The target is the protein archease from a Candidatus Bathyarchaeota archaeon: MKRRRGRRYELLEHAGDAYIEAHGDTLEDALENAAEAMFDIMTDITTVEPVSRDEFTVEAGDEVELLHEWLDRLLIAFDVEGKLYSKFKVREISRADGRILLRAEAYGEPFKPSKHPSKVEVKAVTYHKMDVERRDGRVTVRFILDL

The starting design is a 70-residue minibinder: QRLMRIAEKILRFKEKLYKHLDDENNKKLEKEMKKFEKMFEEIEKNKDEEGMKKFKKEGLSFLKKLEKAQ

Predicted starting complex, target first:
Amino acid sequence: MKRRRGRRYELLEHAGDAYIEAHGDTLEDALENAAEAMFDIMTDITTVEPVSRDEFTVEAGDEVELLHEWLDRLLIAFDVEGKLYSKFKVREISRADGRILLRAEAYGEPFKPSKHPSKVEVKAVTYHKMDVERRDGRVTVRFILDL
Amino acid sequence: QRLMRIAEKILRFKEKLYKHLDDENNKKLEKEMKKFEKMFEEIEKNKDEEGMKKFKKEGLSFLKKLEKAQ
């Protein structure tokens, strides 16, 4: 049975790690879906209620670095503050002087062991095979999570 | 090396803000950075797991302040 999530992101075969492809009509959409995919690796994202909002600002020199910095910053929030997120809104991506600035919001709740299954531990967001592709009016991002 | 990644992000935002702050605010930023450098050195020297947790929390709090200042 096919899941509708496979239209926004999917897990590709990769030995020992999670190789993910996420899609969107814009870079903003693809980054939102990439974040959903990462948290759906870590837990069952449908168990995470979007009741608390956090804000994020991320800086990068190119789009691949932006993807990395975005996902890594969210992973830090989980690792340090125990925050799980299930809804993401990239509000702005601005570009000036060879710099990209992302402003975003994420919605979720604190991790609760009795509520949120611990599926897979994500140790790091890697640059290995990381990619941002534009094709046929769509944006696809690819990344490997070190498990 | 999550500790290293938080430290790298703090340094990145500090360098950006340093170019745009007046002398008094640069002094405050330098003081905060010296505090984190000292904490990091002590954690590395002593392999202090409790200190590592404290650094992560205080480092993230400081990173959030730098992010808001942009």

All structures and outcomes here are model predictions, and experiments might show otherwise.

The binder rests its first and third helices against the target. From helix 1, R2, R5, K9 and R12 form salt bridges with the target's acidic E59, E65, E69, D72 and D79, while I6 lies against target I76. From helix 3, L60 covers target I76 and V80, and K64 and E67 pair with target E81 and R73, respectively. Each variant is made from, and compared with, the best design so far, called the reference. Mutations always refer to the binder.

Problem: If R2K/K16R were made, would you expect a stronger or weaker binder?

Solution: Stronger, by prediction, and this variant becomes the reference. Both mutations lie in helix 1. K2 keeps the salt bridge to target D79 but gives up the hydrogen bonds to the backbone of target V122 and K123. Position 16 trades a like-charge neighbor, target R99, for contact with target L101. Binder R12 gains a salt bridge to target E69, though it now approaches R99 itself. Neither mutation can be credited alone.

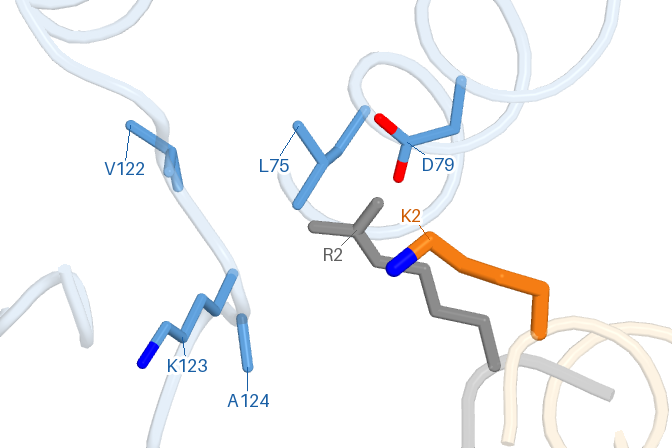
R2K near target D79, V122 and K123, with the old side chain gray, the new one orange and target residues blue. The close-ups each come from a single predicted structure, whose polar contacts are dashed; the discussion ignores those that don't recur across predictions.

Problem: Would E67R leave the binder holding the target any differently from the reference?

Solution: Yes, it is predicted to bind far more weakly. In helix 3, E67 lies against target T57 and forms a salt bridge with target R73. The variant cannot be placed reliably, plausibly because arginine turns that attraction into repulsion.

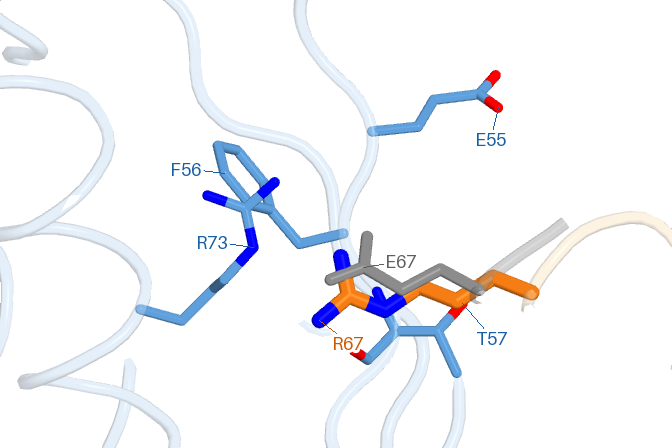
E67R, overlaid on the earlier design's pose, near target T57 and R73.

Problem: Is R16L/K56L deleterious to predicted binding?

Solution: Yes, deleterious. L16 loses the contact that arginine made with target L101, while L56 in helix 3 meets target V80 just as lysine did. Binder R12 also loses its salt bridge to target E65. Leucine may be too short at position 16, but the pair does not isolate that effect.

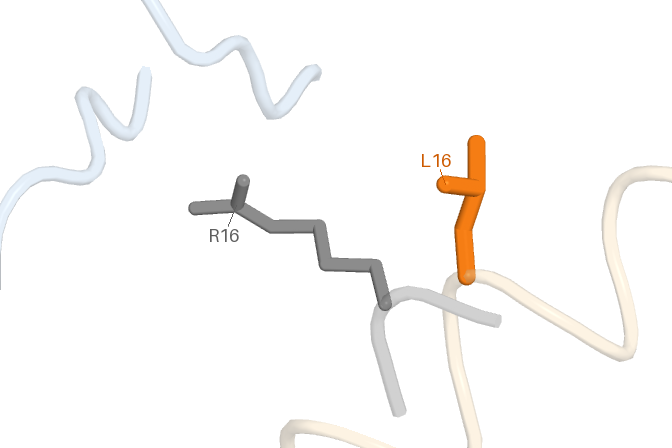
R16L, with the old binder overlaid on the new pose and no target residue close enough to draw.

Problem: Is the K57N variant expected to bind better than, worse than or the same as the reference?

Solution: Far worse. Binder K57 in helix 3 only grazes target V80, yet the variant has no dependable binding pose. The contacts do not explain this, though asparagine's poor fit to helices may contribute.

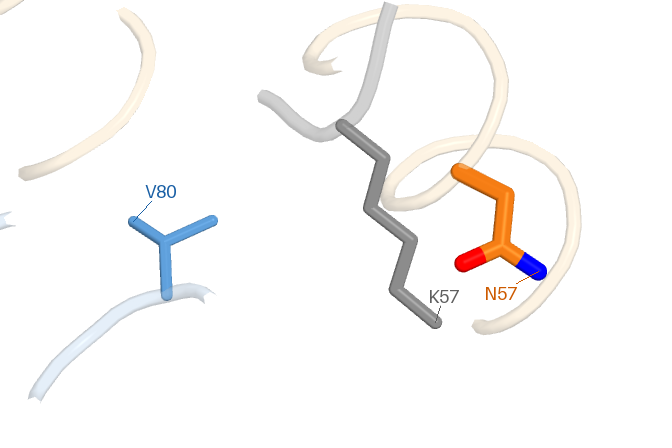
K57N near target V80.

Problem: With L63I, would you call the modelled binder stronger or weaker?

Solution: Weaker. Either side chain at this helix 3 position just brushes target R73. Elsewhere, binder F13 loses contact with target T57 and V58, although binder R5 gains a salt bridge to target D79. Isoleucine branches close to the backbone and may shift how the helices sit.

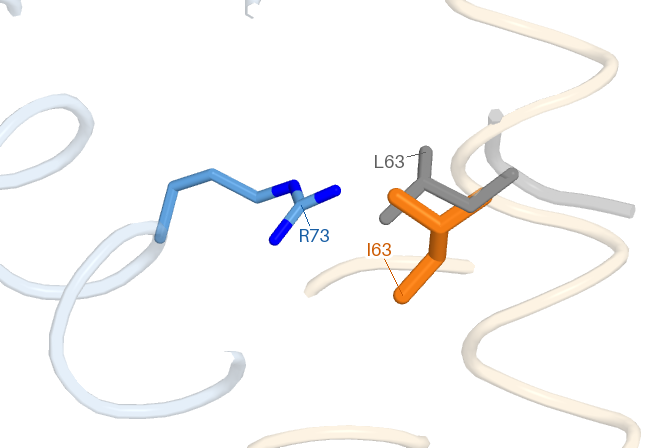
L63I near target R73.

Problem: Would K9L/Q70R change how the binder is predicted to bind?

Solution: Yes, it is expected to bind much more weakly. K9 forms salt bridges with target E69 and D72, and the terminal Q70 lies against target T57 while its backbone hydrogen-bonds to target R103. No trustworthy pose emerges for the variant. Leucine cannot satisfy the acids, and arginine may repel R103, so either mutation could be responsible.

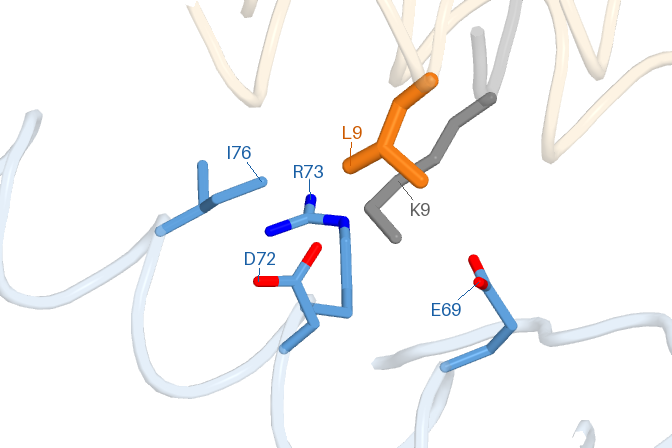
K9L near target E69, D72, R73 and I76.

Problem: Does K2D/L60I harm computed binding?

Solution: Yes, severely. In the reference, K2 pairs with target D79, and L60 covers target I76, V80 and E81. The variant's placement is uncertain. Aspartate could repel D79, and isoleucine could fit the hydrophobic patch poorly, but their effects cannot be separated.

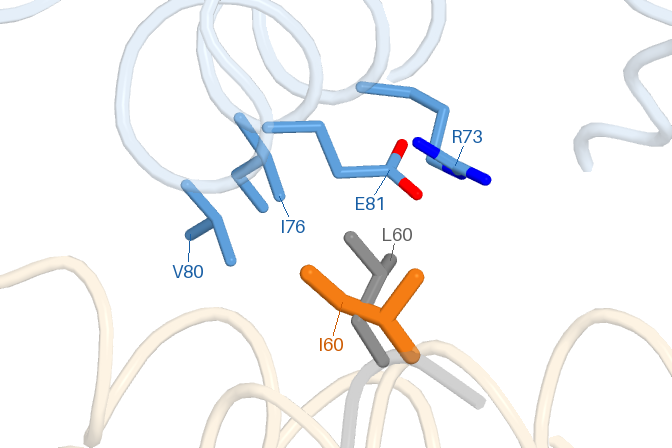
L60I, overlaid on the earlier design's pose, near target I76, V80 and E81.

Problem: For predicted binding, is K2V better than, worse than or the same as the reference?

Solution: Better, and it becomes the reference. V2 still touches target D79 but cannot form lysine's salt bridge, and binder R5 now pairs with that acid instead. Position 2 apparently needs no positive charge when a neighbor can supply it.

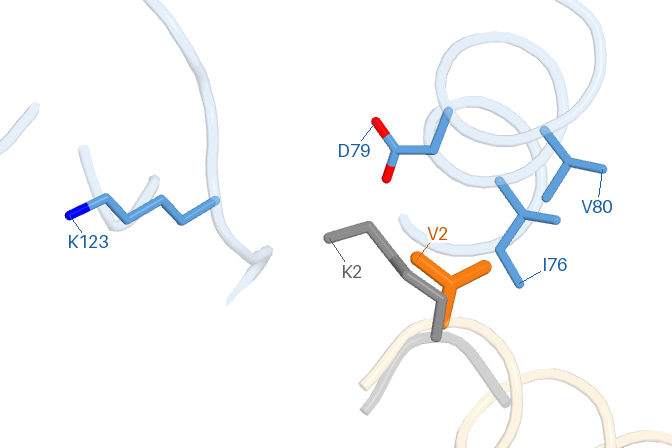
K2V near target I76, D79, V80 and K123.

Problem: If L60M were made, would you expect stronger or weaker binding?

Solution: Neither; the prediction is comparable to before, so L60 stays. Methionine covers the same target residues as leucine, I76, V80 and E81. A flexible hydrophobic chain seems to suit this patch about equally well.

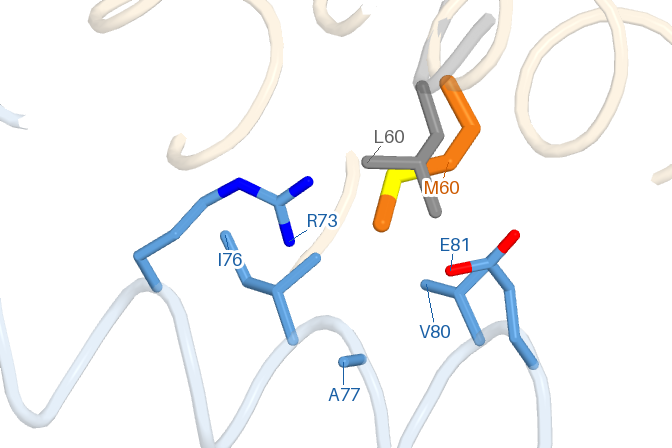
L60M near target I76, V80 and E81.

Problem: Would K64Q make the binder bind any differently from the reference?

Solution: No, essentially no differently in the model, and K64 is kept. This helix 3 lysine forms a salt bridge with target E81 but also sits near the positive target K83. Glutamine only skims target R73 and E81. Losing an attraction and a repulsion together may roughly cancel out.

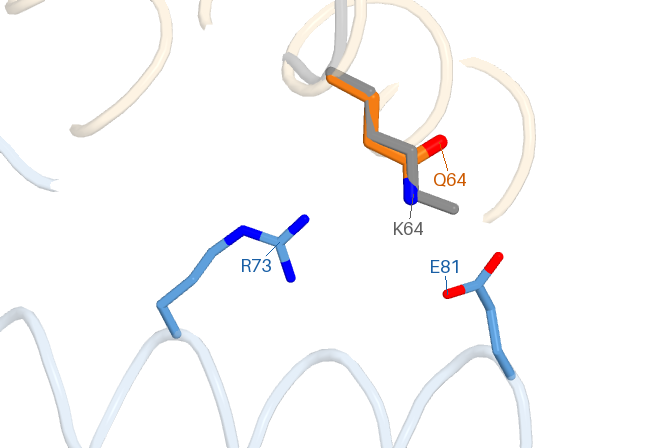
K64Q near target R73 and E81.

Problem: Is R5Y/F13Y deleterious to modelled binding?

Solution: Yes, strongly. In helix 1, R5 bridges target D72 and D79 and touches I76, while F13 rests on the target strand at T57, V58 and E59. The variant finds no convincing pose. Tyrosine removes the charge at position 5 and adds a possibly awkward hydroxyl at position 13, and either could matter.

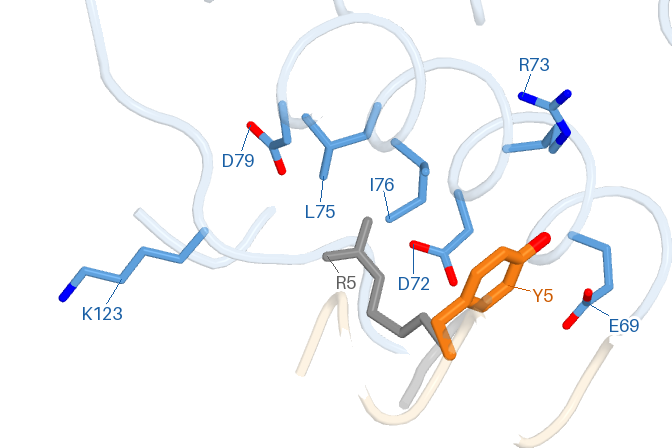
R5Y near target D72, I76 and D79.

Problem: Is Q70I predicted to bind better than, worse than or the same as the reference?

Solution: About the same, so Q70 remains. The side chain exchanges contact with target T57 for target L101, while the hydrogen bond to target R103 persists. That bond uses the binder's backbone, which may explain why the swap is tolerated.

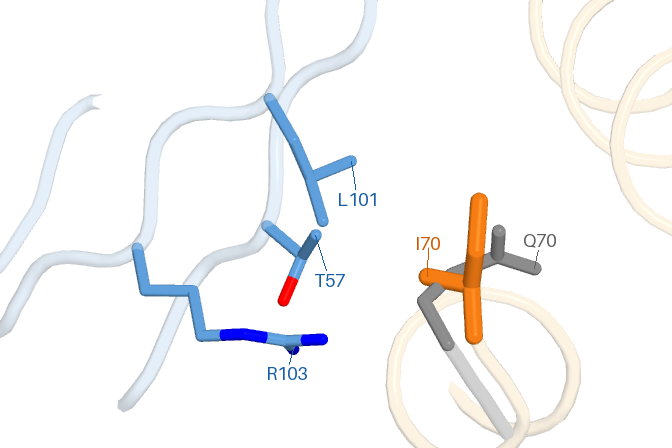
Q70I near target T57, L101 and R103.

Problem: With K64E, would you call the predicted binding stronger or weaker?

Solution: Neither; it is comparable, and the reference is unchanged. Lysine pairs with target E81 while close to target K83, whereas glutamate pairs with target R73 while close to E81. Each charge finds both attraction and repulsion, which fits the neutral result with glutamine.

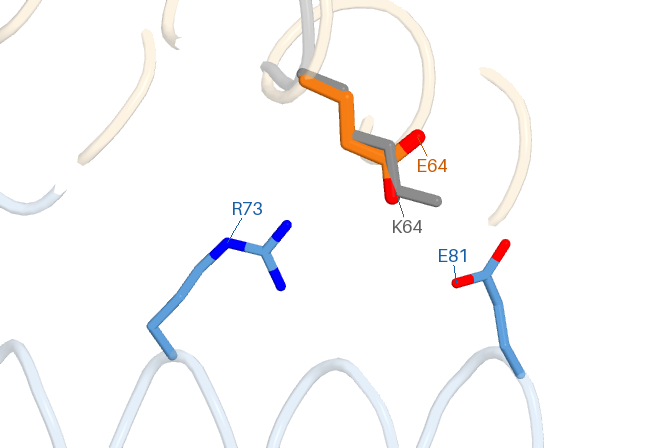
K64E near target R73 and E81.

Problem: Would K9I alter the binder's expected hold on the target?

Solution: Yes, the predicted hold is far weaker, with no reliable pose. Isoleucine cannot replace lysine's salt bridges to target E69 and D72. Made alone, this mutation echoes K9L/Q70R and suggests that a purely hydrophobic side chain leaves these acids without a partner.

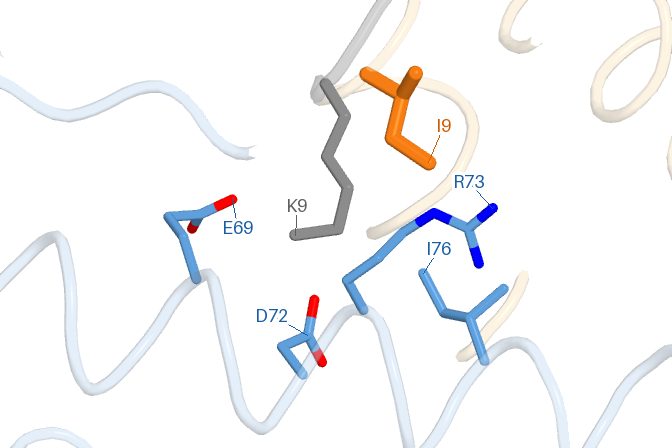
K9I, overlaid on the earlier design's pose, near target E69, D72, R73 and I76.

Problem: Is K9H detrimental to computed binding?

Solution: No, it is advantageous, and it becomes the reference. Histidine replaces the salt bridges with hydrogen bonds to the same target acids, E69 and D72, and keeps contact with target R73. Binder E67 gains a backbone hydrogen bond to target T57, although binder L60 loses contact with target I76. Taken with the leucine and isoleucine variants, this suggests that position 9 needs hydrogen bonding more than a full charge.

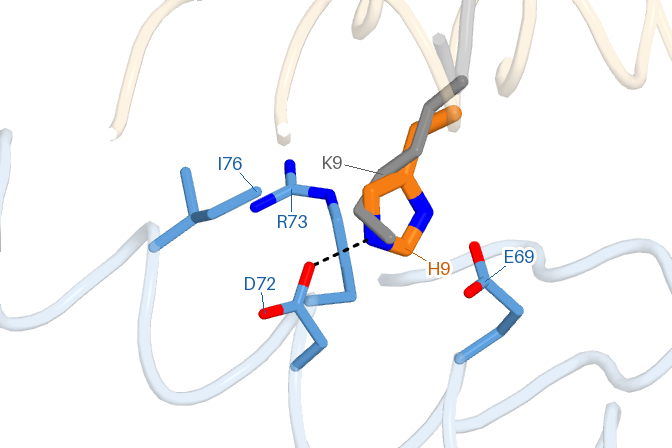
K9H near target E69, D72, R73 and I76.

Problem: Is L17N expected to bind better than, worse than or the same as the reference?

Solution: Worse, so L17 stays. Neither side chain at this helix 1 position makes lasting contact with the target, so the interface offers no clear explanation. Asparagine may weaken the helix or the binder's own packing.

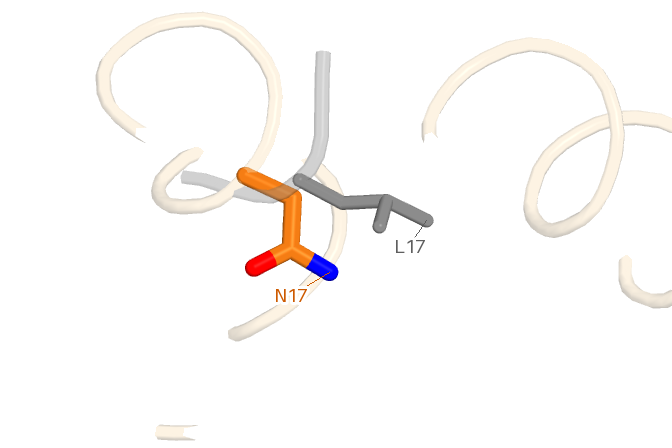
L17N, with no target residue close enough to draw.

The best design overall carries R2V/K9H/K16R and is predicted to bind far better than the start, with a confidently modelled interface. Its sequence is: QVLMRIAEHILRFKERLYKHLDDENNKKLEKEMKKFEKMFEEIEKNKDEEGMKKFKKEGLSFLKKLEKAQ

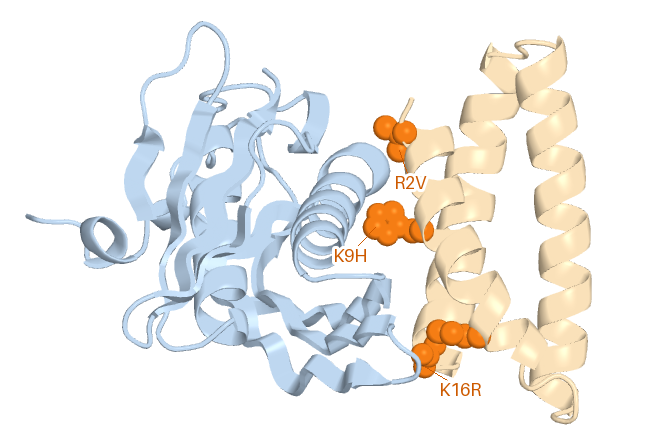
The whole final complex, with the target pale blue, the binder pale orange and side chains that differ from the start as orange spheres.

The predictions favor a binder whose first helix offers polar partners to the target's acids. Arginines at binder positions 5 and 12 serve target D72/D79 and E65/E69, respectively, and a hydrogen-bonding residue at position 9, with histidine the best tried, spans E69 and D72. Valine is preferred to lysine at position 2. Binder I6 covers target I76, F13 rests on the target strand, and R16 reaches target L101. In helix 3, the predictions favor leucine or methionine at position 60 against target V80, leucine at 63, and an acid at 67 facing target R73. Positions 64 and 70 tolerate the single mutations tried.

The predictions argue against a purely hydrophobic residue at position 9, a positive charge at 67, isoleucine at 63, and asparagine at 17 or 57, even though those last two positions make little or no contact with the target.